Biochemist: The target is a DUF1934 domain-containing protein from bacteria.

Target sequence: MKKDVLIDIKGIYRQDGEQDQVELVTTGSYYKRNGDYYIAYDESEMTGFDGTHTVLRVEGSQRVTLSRSGSTKSQLIIERGVRHQCHYDTGYGAMTIGVSGDRVFSDLDDHGGKLQFSYSLDVNTSLASENEVFINVRESAGAPVLPVGQ

Starting binder: GKIILILFKGGRYALFFAITFTIFLSLLQFKLKRKAKKSKRFRRLYRRFKRQKKRFKRLLEKYRNDPEKVIEIIREAIRFYKSVGKEVFLN

Backbone model:
């Protein structure tokens, strides 16, 4: 099964006593492989990583793996209750970071649904930021995509 | 093609990016803040970074109902953050 979808991504991050929020709606692909759901989309100039393909592999409500390929490559593993060490490609060199998953919740089925996860980022165990991500996947048949700023 | 809708909501504003660019910004601010403690050059860059970040947030709030202006502000912000990233991550 592979479907064209509309992907609504909302992120909230906190760093240095400040909180910021982002919301992005993009088109992409949604598929199932070996019991896992995959959410895939291309990055654009508006996301800062033009020429990069991003895939989220969702393993139940336990682990989300974010993989980038193309002009930059990285793999972040967000696993509930586990700290993973990851090499993050900044485009100007790699950094070793810690990614500690807090909550992971998936209500995804073959028709789409909701994915929510939170994690903290650290550099040598020093906290850099705390992040929450909310994703809604909808089949895109007949649905219009609204312009930026709507 | 690529279709991006970026929404600003309530009194909370972000420079809008996919998950991966948000991580880039987090790491950029973290590393630049540390370098600013050890170098006058990076201290000046950190002050400029904070001023520009505040300016971009203010502009995005001001023009939140003007999609063309929002696109322009985001493009400028990305160029700026990447230029700072080049300074911070390569040195």
């Amino acid at each position: 099964m592979k479907k064209d979808v509309l992907i609504d991504i909302k992120g909230i991050y906190r760093q240095d006593g400040e909180q910021d929020q982002v919301e992005l709606v993009t088109t992409g692909s949604y598929y199932k492989r070996n019991g896992d759901y995959y959410i895939a989309y291309d990055e654009s100039e508006m996301t800062g990583f033009d020429g990069t393909h991003t895939v989220l592999r969702v393993e139940g409500s336990q682990r989300v793996t974010l993989s980038r390929s193309g002009s930059t490559k990285s793999q972040l593993i967000i696993e509930r209750g586990v700290r993973h060490q990851c090499h993050y490609d900044t485009g100007y060199g790699a950094m070793t970071i810690g990614v500690s998953g807090d909550r992971v919740f998936s209500d995804l089925d073959d028709h789409g649904g909701k994915l929510q996860f939170s994690y903290s980022l650290d550099v040598n165990t020093s906290l850099a930021s705390e992040n929450e991500v909310f994703i809604n996947v909808r089949e895109s048949a007949g649905a219009p995509v609204l312009p930026v700023g709507q | 093609g690529k279709i991006i809708l970026i929404l600003f909501k309530g009194g909370r504003y972000a420079l809008f990016f996919a998950i991966t660019f948000t991580i880039f910004l987090s790491l950029l601010q973290f590393k630049l803040k540390r370098k600013a403690k050890k170098s006058k050059r990076f201290r000046r860059l950190y002050r400029r970074f904070k001023r520009q970040k505040k300016r971009f947030k203010r502009l995005l709030e001001k023009y939140r109902n003007d999609p063309e202006k929002v696109i322009e502000i985001i493009r400028e912000a990305i160029r700026f953050y990447k230029s700072v990233g080049k300074e911070v991550f390569l040195n």

Structural biologist: All structures and binding effects here are computed predictions, not measurements.

Biochemist: What does F16Y+F21V+L25I do?

Structural biologist: It is predicted to be neutral, so the start remains the baseline. In the binder's first helix, Val21 still meets target Gly48 and Phe49, suggesting a ring is unnecessary there. Binder positions 16 and 25 stay peripheral.

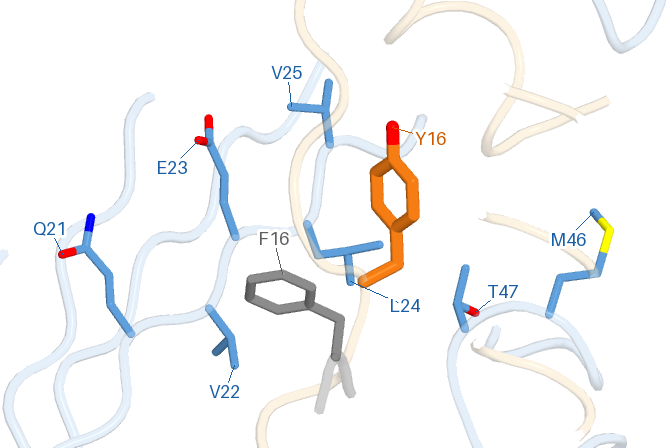
F16Y, old side chain gray and new orange, with target residues including Glu23, Met46 and Thr47 in blue. Dashes in these pictures mark polar contacts in a single prediction; the text goes by what most predictions agree on, which may be fewer bonds.

Biochemist: And I4T+L5V+F21T?

Structural biologist: This ranks about level and is not kept. Binder loop position 5 loses its backbone hydrogen bond to target Val25, while position 4 remains marginal. Binder Thr21 trades packing for a hydrogen bond to the target's Thr47 backbone.

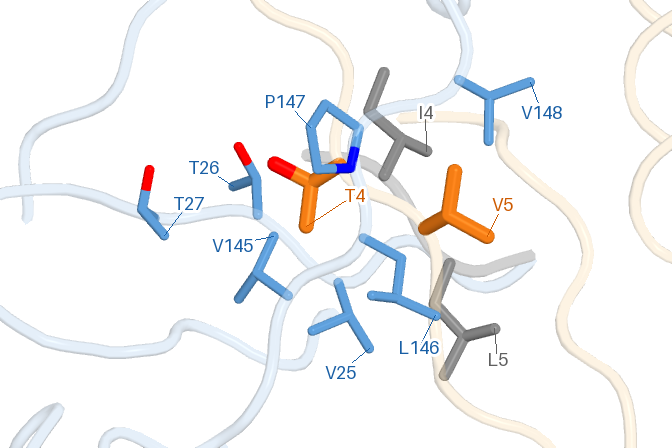
I4T+L5V with target Val25, Thr26 and Leu146.

Biochemist: What about T20E+T22E+G85V?

Structural biologist: It ranks lower and is dropped. The binder shifts, and its Glu20 forms a salt bridge with target Arg68 but sits near target Glu43. Charge repulsion in a partly hydrophobic site may be responsible. Binder position 22 still meets target Tyr13, and Val85 leans on target Tyr92.

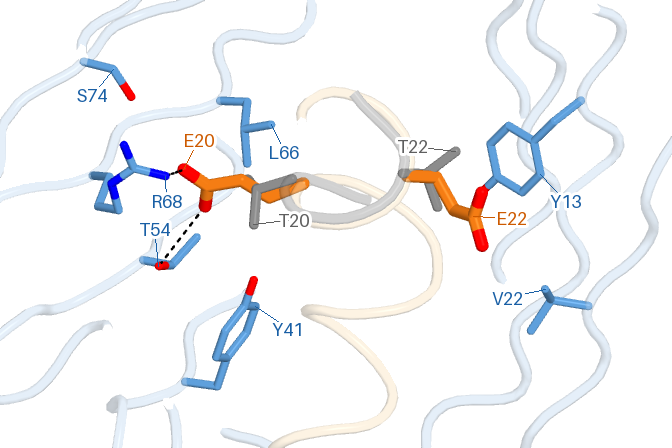
T20E+T22E with target Tyr13, Leu66 and Arg68.

Biochemist: How does L7N+F21Y+K82I fare?

Structural biologist: It is predicted to be deleterious. In the binder's third helix, Ile82 cannot make lysine's hydrogen bond to the target's Gly48 backbone. Binder Asn7 and Tyr21 only graze target Glu23 and Phe49, respectively, so any of the edits could contribute.

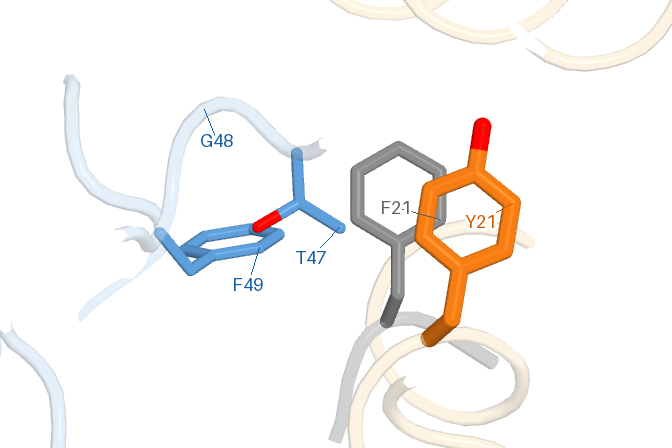
F21Y with target Thr47, Gly48 and Phe49.

Biochemist: And F17L+F24Q+S26Q?

Structural biologist: The prediction is neutral, leaving the baseline unchanged. In a shifted pose, binder Gln24 gives up contact with target Phe49 and Tyr92 but hydrogen-bonds to Tyr88 and the Thr90 backbone. Binder Gln26 adds a hydrogen bond to target Asn131, and Leu17 reaches target Leu24, perhaps compensating.

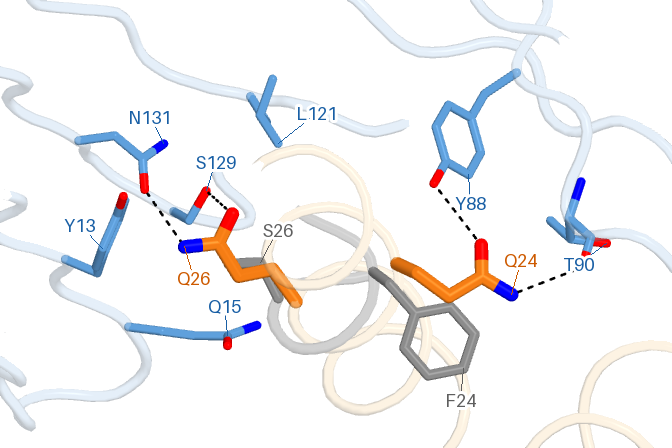
F24Q+S26Q with target Tyr88, Thr90 and Asn131.

Biochemist: What happens with R12M+K86A+F89V?

Structural biologist: That variant ranks lower. Binder Val89 keeps target Tyr92 but loses Thr90 and Met95, plausibly because it is too short. Binder Ala86 still touches target Tyr92, and position 12 stays peripheral.

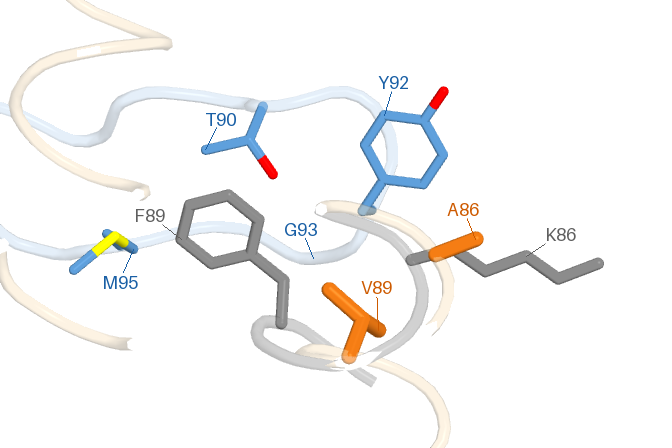
K86A+F89V with target Thr90, Tyr92 and Met95.

Biochemist: And F16Y+K82F+G85A?

Structural biologist: It is predicted to be deleterious. The binder shifts, placing its Tyr16 against target Arg68 and its Ala85 against target Tyr92. Binder Phe82 meets target Phe49 but loses lysine's hydrogen bonds, which packing may not replace.

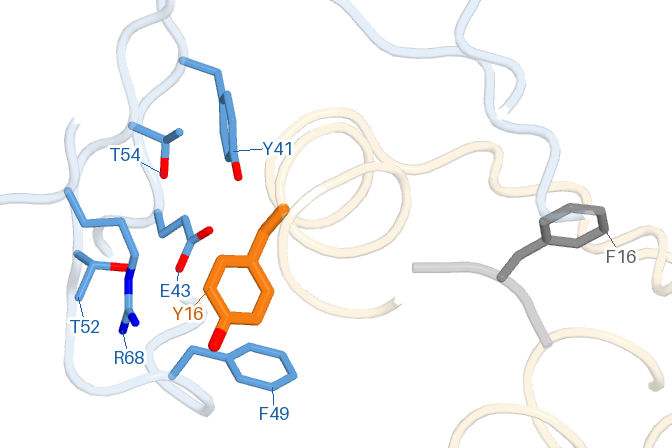
F16Y, with the old binder overlaid on the new pose, and target Glu43, Phe49 and Arg68.

Biochemist: What about I6L+L27M+K82H?

Structural biologist: It ranks alongside the baseline, which stays. Binder His82 hydrogen-bonds to target Tyr92 and the Thr47 backbone, supporting a preference for hydrogen bonding there. Binder Met27 exchanges target Ile97 for Leu121 within the same hydrophobic patch, and Leu6 meets target Val25.

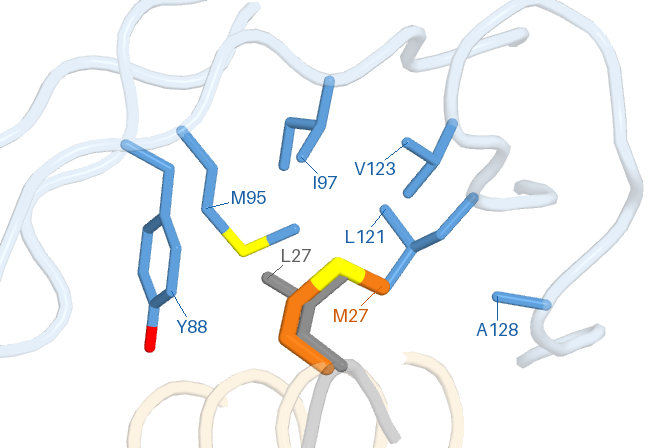
L27M with target Tyr88, Met95, Ile97 and Leu121.

Biochemist: How does I3V+K9H+F24L compare?

Structural biologist: It ranks lower. The pose moves, and binder Leu24 loses target Phe49, Tyr92 and a backbone hydrogen bond to Tyr88. Unlike glutamine, leucine offers no polar replacement, which may matter. Binder positions 3 and 9 make little or no contact.

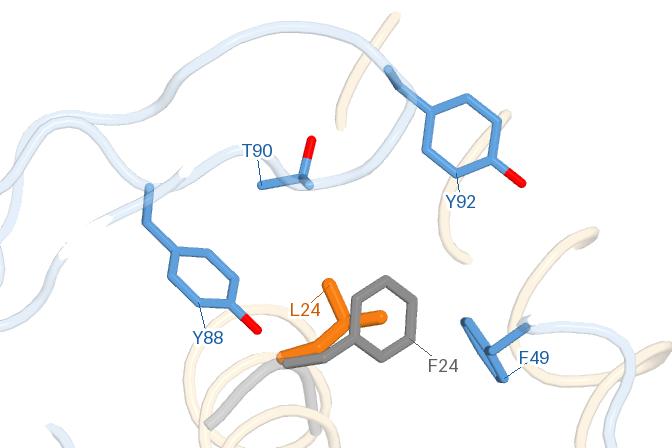
F24L with target Phe49, Tyr88 and Tyr92.

Biochemist: And I4W+L5F+R75H?

Structural biologist: This is predicted to be neutral and is not adopted. Binder Trp4 gains target Thr26 and Leu146. That might offset Phe5 losing target Val25 and His75 losing the salt bridge to target Glu45.

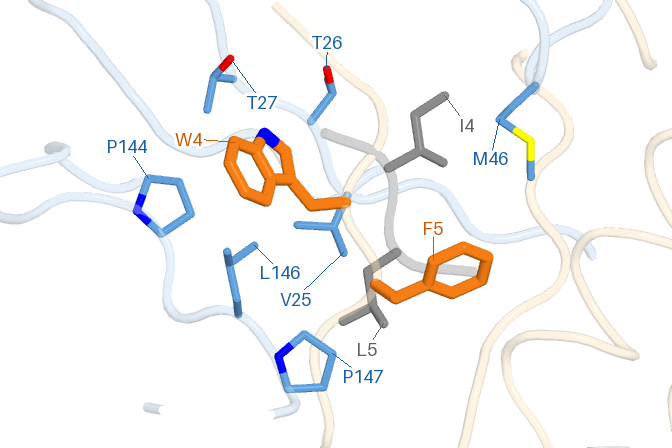
I4W+L5F with target Val25, Thr26 and Leu146.

Biochemist: What does F17V+K53L+F89I do?

Structural biologist: It ranks far lower. In the binder's second helix, Leu53 forfeits salt bridges to target Glu18 and Asp20, while binder Ile89 loses target Met95. Both losses could outweigh Val17's closer contact with target Val22.

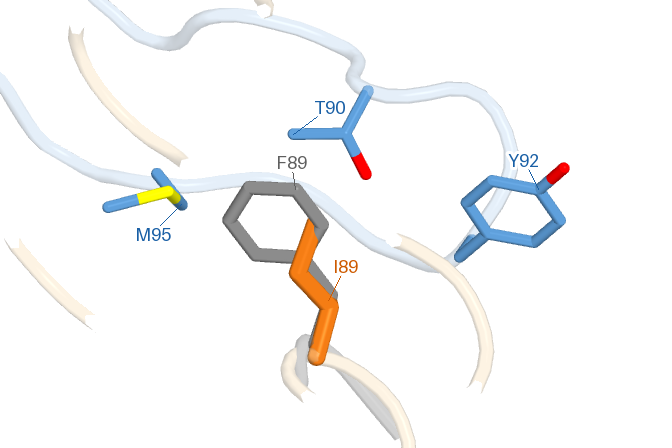
F89I with target Thr90, Tyr92 and Met95.

Biochemist: And I3V+F8R+T20M?

Structural biologist: It ranks higher and becomes the baseline. Binder Met20 retains threonine's contacts with target Phe49, Leu66 and Arg68 and adds packing against Tyr88, so a longer nonpolar chain may fill this site better. Binder Val3 now engages target Leu24 and Met46, while Arg8 has no stable partner. No edit can be credited alone.

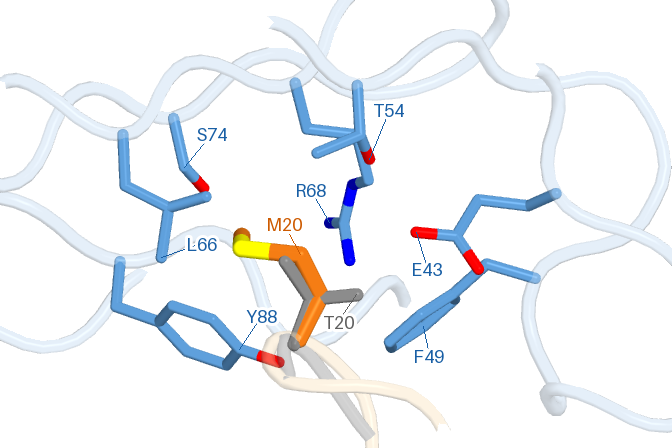
T20M with target Phe49, Leu66, Arg68 and Tyr88.

Biochemist: What about F21Y+F30R+K57T?

Structural biologist: It is predicted to be strongly deleterious. Binder Arg30 hydrogen-bonds to target Ser126 but loses Leu127 and brings charge beside nonpolar Val123. Binder Thr57 loses salt bridges to target Glu18 and Asp20. Both may be costly, and binder Tyr21 cannot be cleared, although it adds contact with target Thr47.

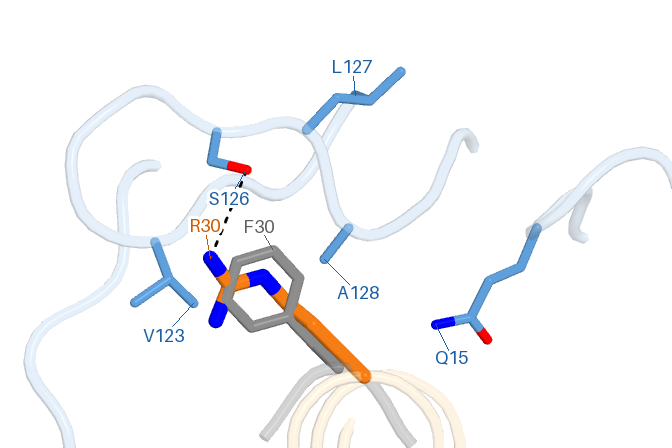
F30R with target Val123, Ser126 and Leu127.

Biochemist: How does V3L+R12K+K53R fare?

Structural biologist: It ranks about the same, so the baseline stands. Binder Leu3 adds target Thr47 and Val148 without evident benefit, and position 12 stays marginal. Binder Arg53 preserves the positive charge, pairing with target Asp20 instead of Glu18.

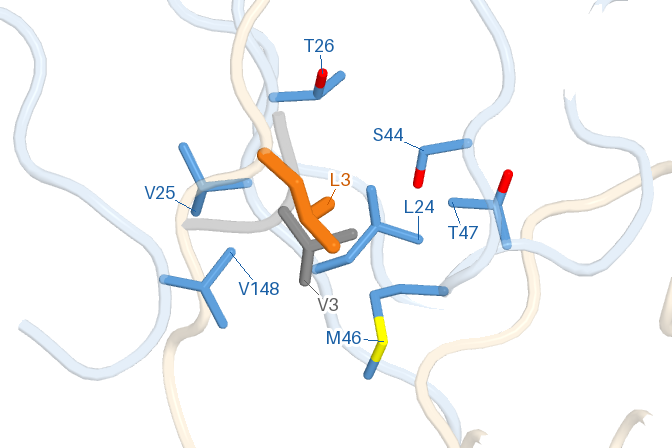
V3L with target Leu24, Met46, Thr47 and Val148.

Biochemist: And I6K+Q29R+I74N?

Structural biologist: This is predicted to be beneficial, and all three edits join the baseline. Binder Lys6 forms a salt bridge with target Asp8. Binder Arg29 replaces a hydrogen bond to target Asp16 with salt bridges to Asp16 and Glu18. Binder Asn74 trades packing against target Met46 for a hydrogen bond to its backbone. Better charge matching probably contributes, though no edit is isolated.

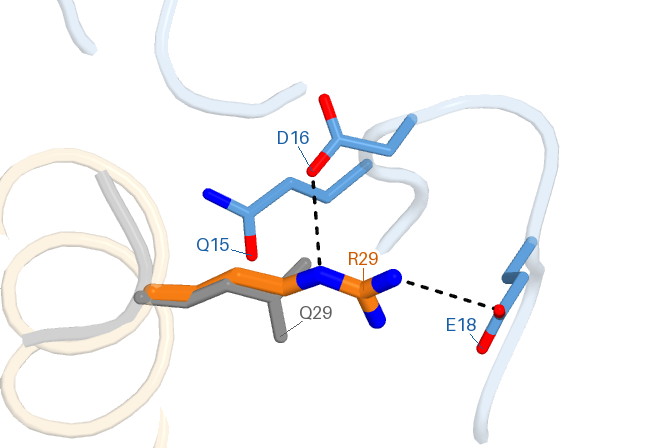
Q29R with target Gln15, Asp16 and Glu18.

Biochemist: What happens with T22V+E61K+I71M?

Structural biologist: The prediction is neutral, and nothing carries forward. Binder Val22, shaped like threonine, keeps the same neighbors, target Tyr13 and Val22. Binder Met71 adds target Val148, and position 61 makes no lasting contact.

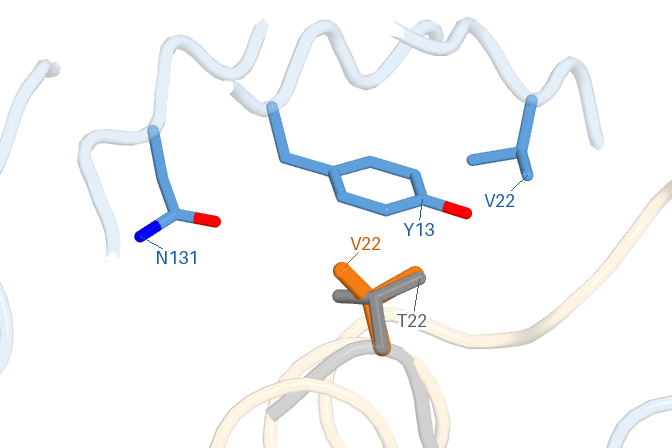
T22V with target Tyr13, Val22 and Asn131.

Biochemist: And L15K+I23Q+F30L?

Structural biologist: It ranks lower. Binder Gln23 hydrogen-bonds to target Arg68 and Tyr119 but loses packing against Leu76 and Tyr119, while binder Leu30 loses target Leu127. Poorer hydrophobic fit may outweigh Lys15's new salt bridge to target Asp20.

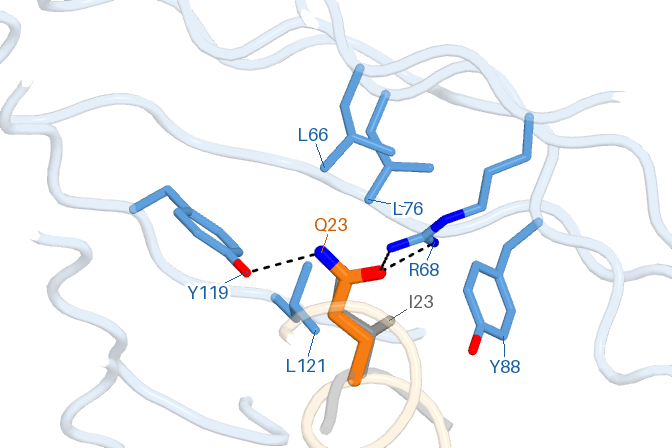
I23Q with target Arg68, Leu76 and Tyr119.

Biochemist: Which design ranks highest overall?

Structural biologist: The one combining I3V+F8R+T20M with I6K+Q29R+I74N. It ranks far higher than the start, and its interface is confidently predicted.

Final binder: GKVILKLRKGGRYALFFAIMFTIFLSLLRFKLKRKAKKSKRFRRLYRRFKRQKKRFKRLLEKYRNDPEKVIEINREAIRFYKSVGKEVFLN

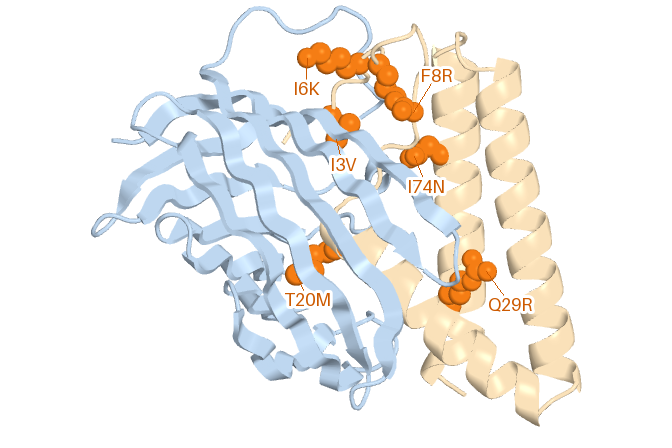
The final complex, target pale blue and binder pale orange, with changed side chains as orange spheres.

Biochemist: What does this target want from a binder?

Structural biologist: The predictions favor a hydrophobic face on the first helix, although grouped edits make each preference an inference. Binder Met20, Ile23, Phe24 and Leu27 surround target Tyr88, while Phe30 covers target Val123 and Leu127. From the third helix, Phe89 spans target Thr90, Tyr92 and Met95.

Around that core, they favor positive side chains at binder positions 6, 29, 53 and 57, facing target Asp8, Asp16, Glu18 and Asp20. Hydrogen-bond donors at binder positions 74 and 82 appear to suit the target backbone from Met46 to Gly48.

On the binder, they argue against an acid at 20, glutamine at 23, smaller aliphatic residues at 24, 30 or 89, arginine at 30, nonpolar residues at 82, and removing the charge at 53 or 57.